# Shaping a small binder for a type III secretion co-chaperone

How does a small protein grip a helical surface that is oily in the middle and charged around the edges? Its nonpolar side chains have to fit among leucines, isoleucines and valines, while any polar group it shields from water needs a new partner. That is the problem posed by this target, an EscE/YscE/SsaE family type III secretion system needle protein co-chaperone from Gammaproteobacteria.

Target sequence: MNTVIEHLQDIQLTHIEALALDQLVKRLNWAEIRACAVNDEEAYQIKDAIAKLQSALAYCGYAPR

The starting design is an 86-residue minibinder that meets the target with two helices and the loop between them.

Starting sequence: SDSVEELIEIIMAIAFLLEAAVKSNLSDWDPEEKKAFKSVAKSVYDFAKKILEEVEDEEIKEKLERLRARLEALRKALSRILEEDS

Predicted starting complex, target first:
């Protein structure tokens, strides 16, 4: 968690950009994301990475209720 | 070491989220959200370039270059979508 939070901060996204990412994570369904992966292994890597990103965004306060 | 790989995972997640948004028909998103998506693509593209200048591992460099190419394609696609909205 802390390492992923530090990585997100290192990118130095603006507040508006971070909020937009949070909306993407919440509004897109898995089928839409899976369609972008070339195989199941890539899809698993993406799913795990998105879960980490979602948690980091919430911790940083970019996930309004 | 492993820190760079975790960073690549985050960049990858962002790139795939943006790609899914582009493919899923952005007509349901606000114009300001679409501008923010394009801005995210550019910001992450620029950040990946900075990391490339610091990375020595050739395999990691290849991963970053592929991600940068994907982000550039997404930025162009978002630019086209925004022009059509105007």
């Amino acid at each position: 968690m802390n390492t992923v939070i530090e990585h997100l901060q290192d990118i130095q996204l603006t507040h508006i950009e971070a909020l937009a990412l949070d909306q993407l994570v919440k509004r897109l369904n898995w089928a839409e994301i899976r369609a972008c992966a070339v195989n199941d292994e890539e899809a698993y890597q993406i799913k795990d990475a998105i879960a980490k990103l979602q948690s980091a965004l919430a911790y940083c306060g970019y996930a309004p209720r | 070491s492993d820190s760079v790989e975790e960073l690549i995972e985050i960049i990858m997640a962002i790139a795939f989220l943006l790609e899914a948004a582009v493919k899923s028909n952005l007509s349901d998103w606000d114009p300001e959200e679409k501008k923010a998506f394009k801005s995210v693509a550019k910001s992450v593209y620029d950040f990946a370039k900075k990391i490339l200048e610091e990375v020595e591992d050739e395999e990691i460099k290849e991963k970053l270059e592929r991600l940068r190419a994907r982000l550039e394609a997404l930025r162009k696609a978002l630019s086209r979508i925004l022009e059509e909205d105007s």

Every structure and binding outcome here is a computer prediction, and none comes from a laboratory measurement. Each variant is made from the best design so far, called the reference, and compared with it. Residues belong to the binder unless marked as the target's.

## 1. E6S

Glu6, in the first helix, rests against the target's Thr3. Does E6S tend to improve or spoil binding?

It seems to do neither in the prediction. Ser6 only grazes the target's Thr3, Val4 and His7, which suggests that the glutamate's contact contributes little.

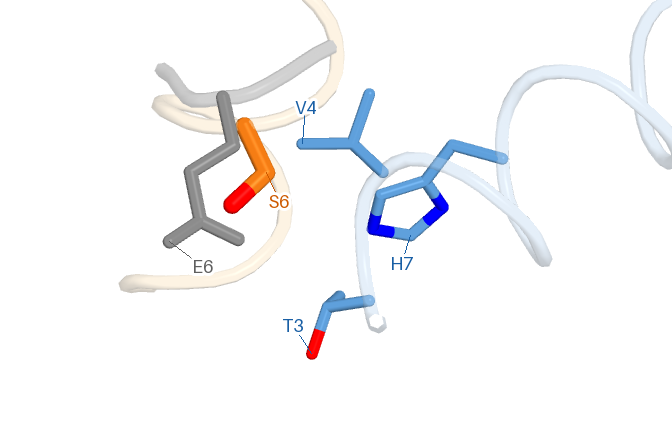
E6S beside the target's Thr3, Val4 and His7, with the old side chain in gray, the new one in orange and target residues in blue. Only one of the repeated predictions is pictured each time, with dashes for its possible hydrogen bonds; only those that persist from model to model count as bonds in the text.

## 2. E9F and E19M

In the first helix, Glu9 forms a salt bridge with the target's Lys52 but also lies near the like-charged target Asp48. Glu19 touches the target's Cys36. Do E9F and E19M render the binder less effective?

No, it is predicted to be about equally effective. Phe9 lies against the target's Gln45, and Met19 keeps the contact at target Cys36. Losing an attraction and a repulsion together may roughly balance out.

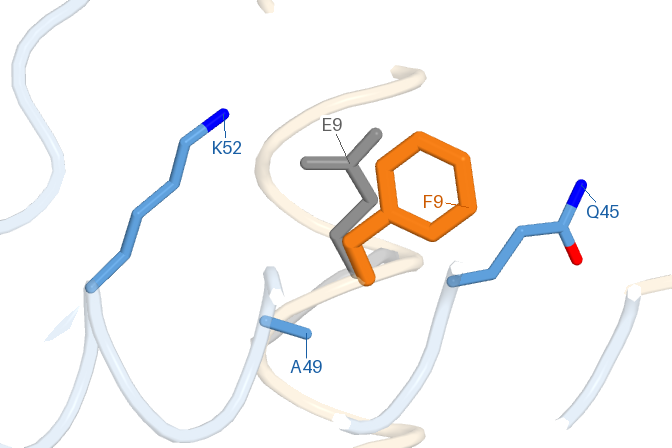
E9F with the target's Gln45, Ala49 and Lys52.

## 3. I14V and S43P

Ile14, in the first helix, leans on the target's Leu21, while Ser43, in the second, hydrogen-bonds to the target's Glu17. Do I14V and S43P damage binding?

They do; predicted binding suffers severely. The binder has no reliable placement, so new contacts cannot be read. Proline lacks the backbone NH that a helix needs and is a natural suspect, though the shorter valine could also leave a gap.

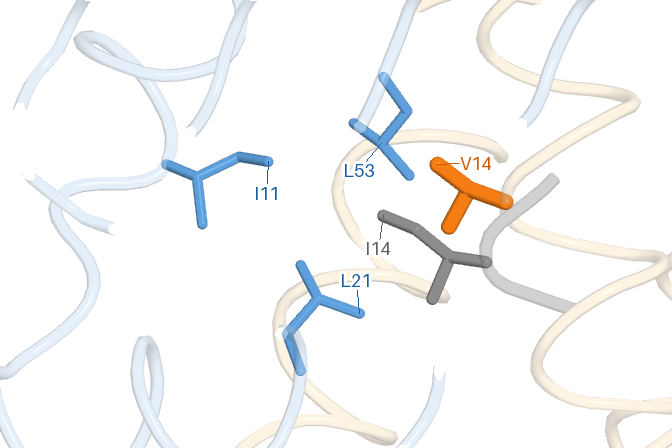
I14V with the target's Ile11, Leu21 and Leu53.

## 4. A20S and A21K

Late in the first helix, Ala20 sits against the target's Glu32 and Ile33, and Ala21 brushes the target's Leu24 and Leu28. Are A20S and A21K likely to make the binder stickier?

No, it is expected to be less sticky. Ser20 only skims the target's Leu28. Lys21 reaches the target's Leu24 but brings its positive charge near target Arg27. Lost packing, repulsion or both could be responsible.

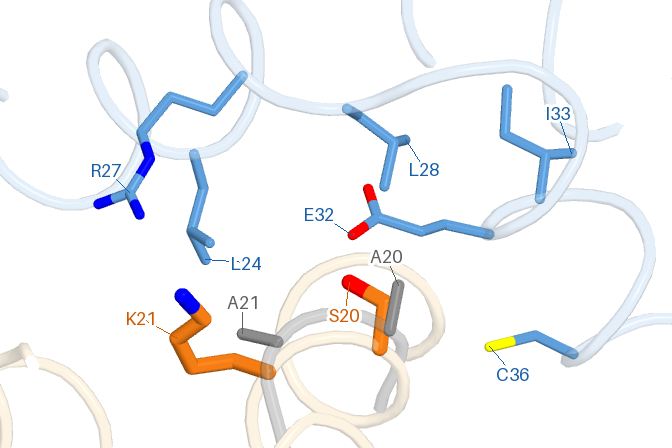
A20S and A21K with the target's Leu24, Arg27, Leu28, Glu32 and Ile33.

## 5. L17Q and S24A

Leu17, in the first helix, nestles among the target's Leu24, Val25 and Ile50. Ser24, in the loop, touches the target's Glu32. True or false: the variant with L17Q and S24A binds less tightly than the reference.

True, according to the prediction. Gln17 keeps the same neighbors and adds the target's Leu28, while Ala24 makes no lasting contact. A polar amide probably suits this oily pocket poorly, although the loop substitution may share the cost.

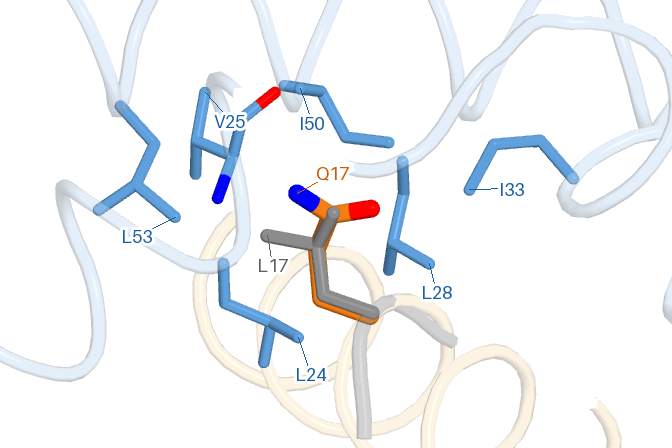
L17Q among the target's Leu24, Val25, Leu28 and Ile50.

## 6. L18Y and F37Y

Leu18 in the first helix and Phe37 in the second both touch the target's Leu24, and Phe37 also meets target Ala20. Do L18Y and F37Y tend to improve or spoil binding?

They tend to spoil predicted binding. Both tyrosines keep the old partners, so their contacts offer no clear explanation. Farther away, Glu9 loses its salt bridge and Ile10 leaves the target's Leu53, perhaps because added bulk shifts the first helix.

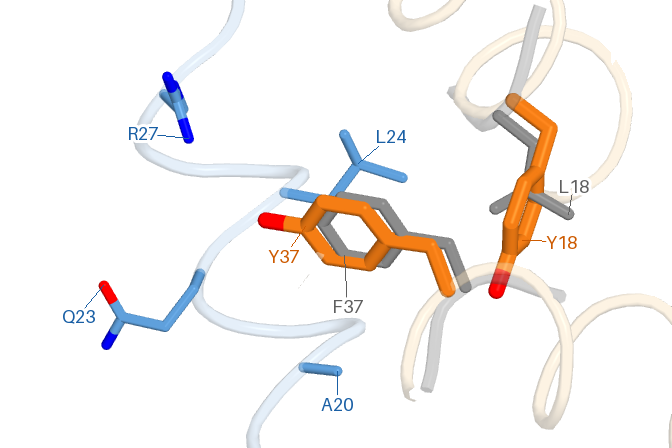
L18Y and F37Y with the target's Ala20, Gln23, Leu24 and Arg27.

## 7. E6P and M12Y

Along the first helix, Glu6 touches the target's Thr3 and Met12 lies on the target's Gln45. Do E6P and M12Y render the binder less effective?

No, the modelled binding is about the same. Tyr12 hydrogen-bonds to the target's Glu42 and rests on target Ile46, while Pro6 scarcely reaches target His7. Proline may be tolerable this near the start of a helix, or the two effects may cancel.

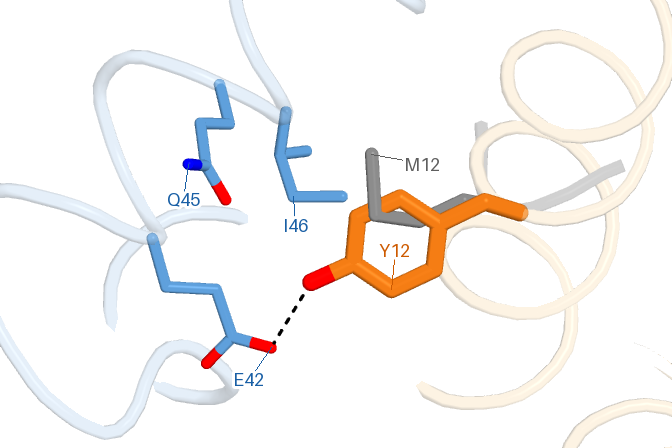
M12Y with the target's Glu42, Gln45 and Ile46.

## 8. S3Q and L17I

Ser3, at the start of the first helix, makes a backbone hydrogen bond with the target's His7. Leu17 occupies the pocket formed by the target's Leu24, Val25 and Ile50. Do S3Q and L17I damage binding?

They do; computed binding suffers. Gln3 gives up the hydrogen bond, and Ile17 keeps leucine's partners. Isoleucine branches closer to the backbone and may fit less well, but the two substitutions cannot be judged separately.

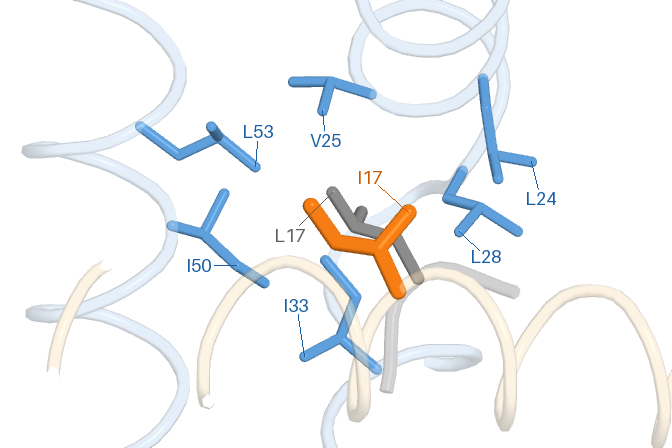
L17I among the target's Leu24, Val25, Ile50 and Leu53.

## 9. L7Q and S43K

Leu7, in the first helix, lies against the target's His7, and Ser43 hydrogen-bonds to the target's Glu17. Are L7Q and S43K likely to make the binder stickier?

Yes, it is predicted to be stickier, and this variant becomes the reference. Gln7 keeps the histidine contact. Lys43 forms a salt bridge with the target's Glu17 and a hydrogen bond to the backbone of target Gln12. Its reach and charge offer a plausible explanation, though Gln7 may contribute too.

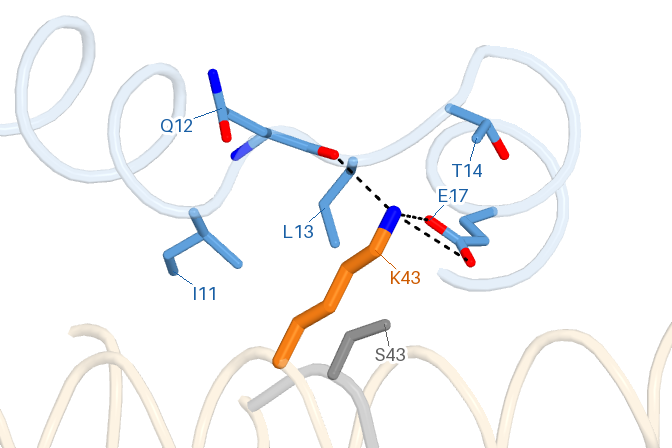
S43K with the target's Gln12, Leu13 and Glu17.

## 10. E9W and A13I

Glu9 still pairs with the target's Lys52, near target Asp48. One helical turn along, Ala13 fits against the target's Ala49, Ile50 and Leu53. True or false: the variant with E9W and A13I binds less tightly than the reference.

True, its predicted binding is weaker. Trp9 finds no stable partner. Ile13 keeps alanine's neighbors, but Ile10 and Met12 lose contacts, as though the larger side chains hold the helix away from the target.

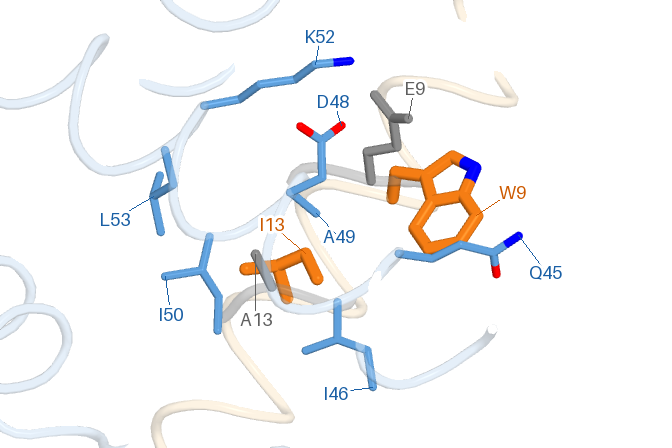
E9W and A13I with the target's Asp48, Ala49, Ile50, Lys52 and Leu53.

## 11. W29Y and F37Y

Trp29, in the loop, covers the target's Gln23, Leu24 and Arg27, while Phe37 touches the target's Ala20 and Leu24. Do W29Y and F37Y tend to improve or spoil binding?

They seem to do neither in the model. Tyr29 retains the target's Leu24 and Arg27, and Tyr37 adds a hydrogen bond to the backbone of target Ala20. Since tyrosine is tolerated at 37 here, L18Y looks the likelier cause of the loss in variant 6, though the backgrounds differ.

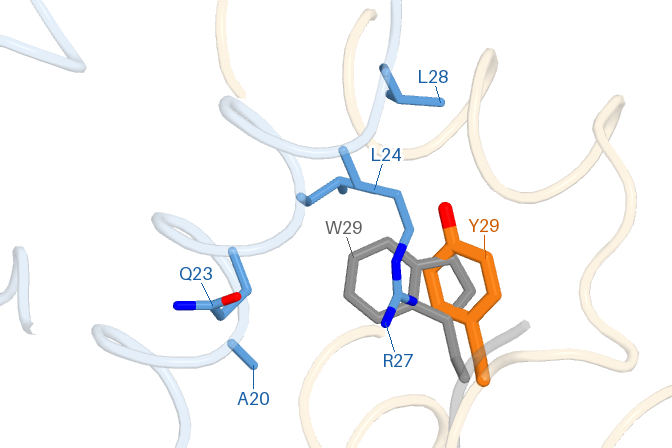
W29Y with the target's Gln23, Leu24 and Arg27.

## 12. E9W

Glu9 sits between an attraction to the target's Lys52 and a repulsion from target Asp48. Does E9W alone render the binder less effective?

Yes, it is predicted to be less effective. Trp9 lies on the target's Ala49 and Lys52, the salt bridge is gone, and Ile10 loses target Leu53. Phenylalanine also removed the bridge in variant 2 without a net cost, so tryptophan's bulk may be the trouble. Variant 10 therefore says little about A13I itself.

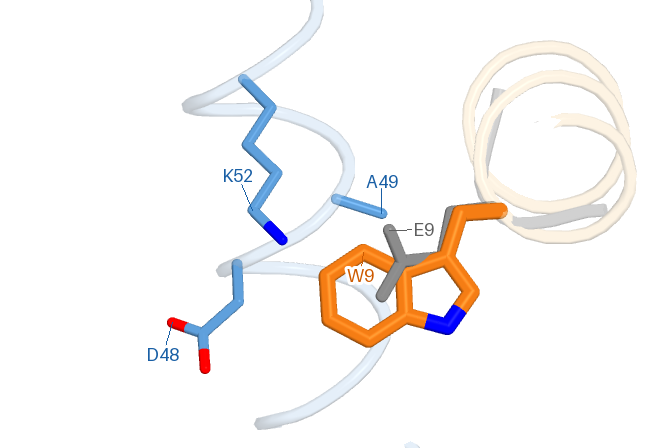
E9W with the target's Asp48, Ala49 and Lys52.

## 13. F37W

Phe37 presents its ring to the target's Ala20 and Leu24. Does F37W damage binding?

It doesn't; predicted binding improves, and this variant is the new reference. Trp37 rests on the target's Leu24, while Trp29 gains target Leu28 and Ser39 settles against target Glu17. The broader ring may improve packing around the target's leucines, although its own contacts do not explain the gain.

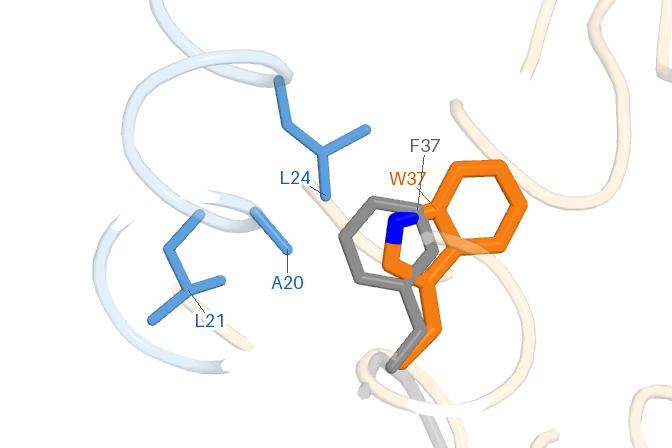
F37W with the target's Ala20, Leu21 and Leu24.

## 14. I10L and F16T

In the first helix, Ile10 sits among the target's His7, Leu8, Ile11 and Leu53. Phe16 spans the target's Cys36, Glu42 and Ile46. Are I10L and F16T likely to make the binder stickier?

Yes, it is expected to be stickier, and both substitutions pass into the reference. Leu10 keeps the same partners, while Thr16 touches only the target's Ile46. Leucine may fit better, or removing the ring may ease crowding; the contacts leave this unresolved.

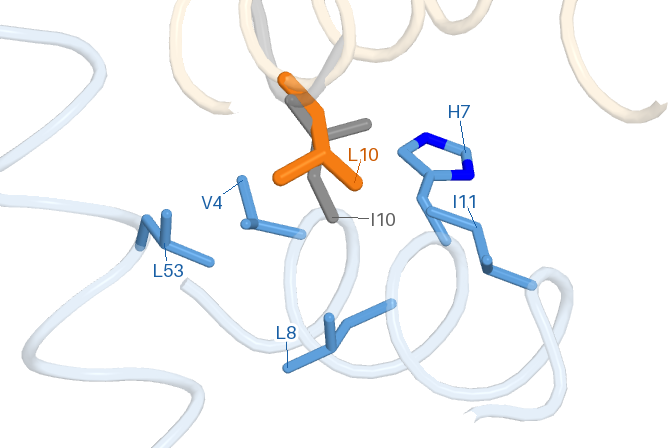
I10L among the target's His7, Leu8, Ile11 and Leu53.

## 15. L10A and E19D

Leu10 now fills the pocket lined by the target's His7, Leu8, Ile11 and Leu53, and Glu19 touches target Cys36. True or false: the variant with L10A and E19D binds less tightly than the reference.

True, it is predicted to bind far less tightly. Ala10 barely reaches the target's His7, whereas Asp19 keeps its predecessor's contact. An emptied hydrophobic pocket is the likeliest reason, although neither substitution is tested alone.

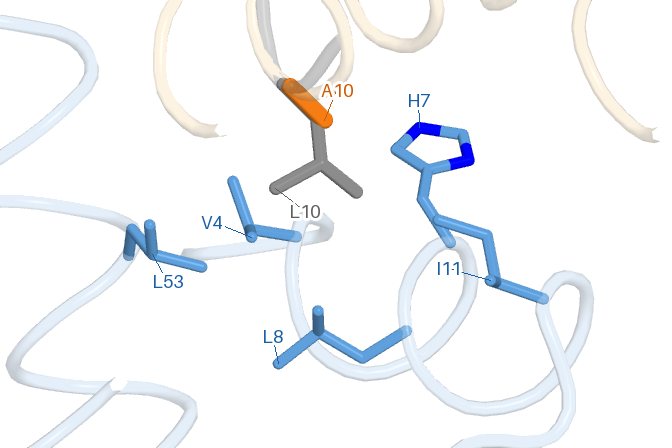
L10A with the target's His7, Leu8, Ile11 and Leu53.

## 16. S39G and V44T

In the second helix, Ser39 hydrogen-bonds to the target's Glu17, and Val44 leans on the target's Ile11. Do S39G and V44T tend to improve or spoil binding?

They seem to do neither to predicted binding. Gly39 and Thr44 only graze those partners. Lys43 loses its hydrogen bond to the target's Gln12 backbone but keeps its salt bridge, which may make the serine dispensable.

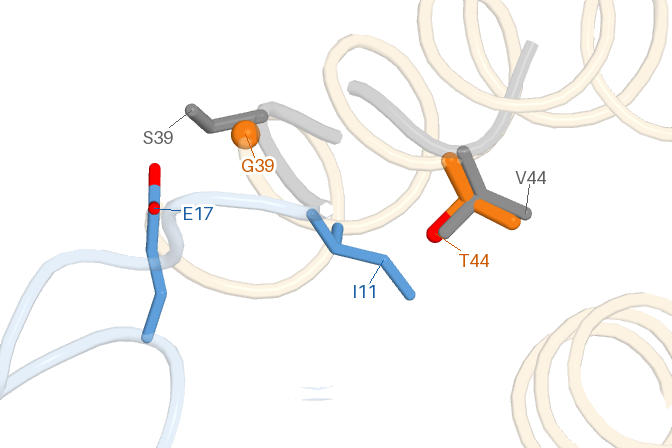
S39G and V44T with the target's Ile11 and Glu17.

## 17. W29E

From the loop, Trp29 spreads over the target's Gln23, Leu24, Arg27 and Leu28. Does W29E render the binder less effective?

Yes, the model makes it less effective. Glu29 forms a salt bridge with the target's Arg27, but the ring's packing disappears, as does Asp28's backbone hydrogen bond to that arginine. An exposed charge pair apparently cannot replace the aromatic cover that tryptophan or tyrosine provides.

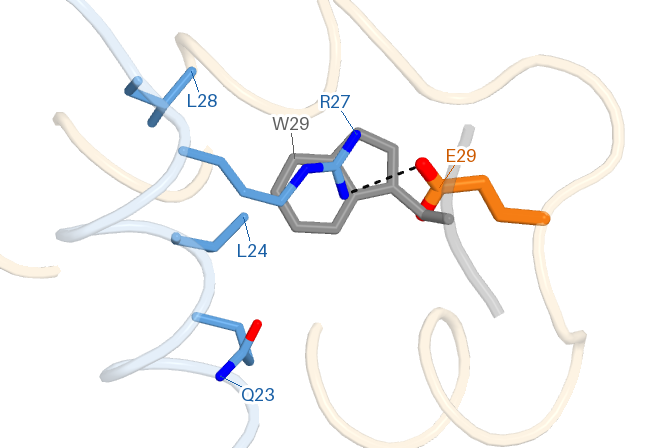
W29E with the target's Gln23, Leu24, Arg27 and Leu28.

## 18. D30S and V44T

Asp30, in the loop, has no lasting contact with the target, and Val44 touches the target's Ile11. Do D30S and V44T damage binding?

They don't; predicted binding holds about steady. Ser30 likewise stays clear of the target, and Thr44 only brushes target Ile11. As in variant 16, position 44 seems peripheral enough to accept a hydroxyl group.

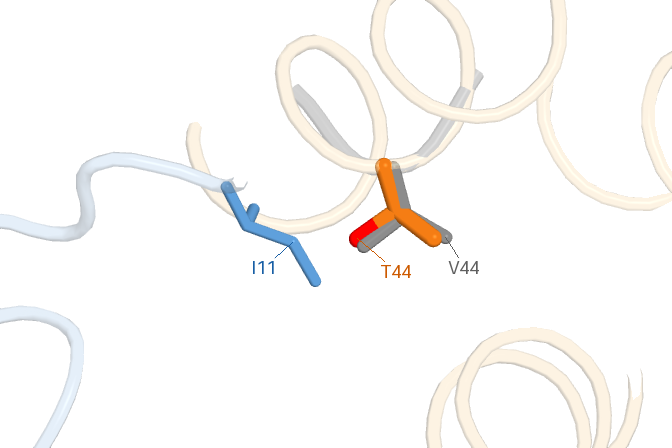
V44T beside the target's Ile11.

## What this target wants from a binder

The best design is variant 14, which carries L7Q, I10L, F16T, F37W and S43K. It is predicted to bind far better than the starting design, and its interface is modelled with confidence.

Final sequence: SDSVEEQIELIMAIATLLEAAVKSNLSDWDPEEKKAWKSVAKKVYDFAKKILEEVEDEEIKEKLERLRARLEALRKALSRILEEDS

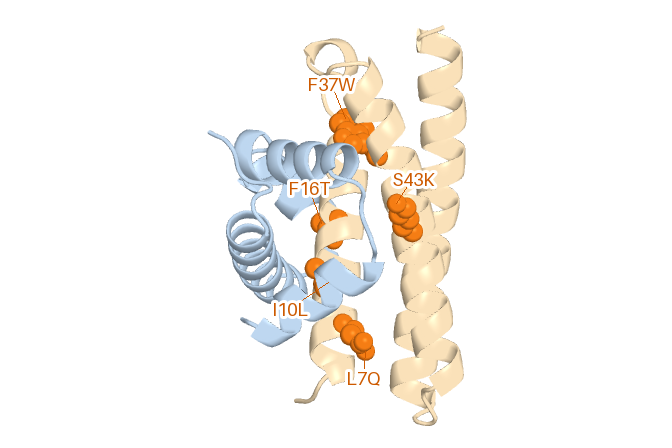
The final complex, with the target in pale blue, the binder in pale orange and the side chains that differ from the start as orange spheres.

The predictions favor a well-fitted nonpolar face on the first helix. Leu10 fills the pocket around the target's Leu8, Ile11 and Leu53, Ile14 meets target Leu21, and Leu17 sits among the target's Leu24, Val25 and Ile50. Alanines at 13, 20 and 21 complete that face, and position 16 can be as small as threonine. Most of these preferences rest on paired substitutions and remain tentative.

Around the target's Leu24, the predictions favor aromatic rings, with tryptophan at 37 and tryptophan or tyrosine at 29. Near the target's Glu17 and Gln12 backbone, they favor the design with a long, positive lysine at 43. Positions 6, 30, 39 and 44 appear forgiving.

The clearest things to avoid, each predicted to weaken binding on its own, are tryptophan at 9 and glutamate at 29. The paired variants also argue against shrinking position 10, placing a polar or beta-branched side chain at 17, enlarging position 18, bringing positive charge near the target's Arg27, and putting proline within the second helix.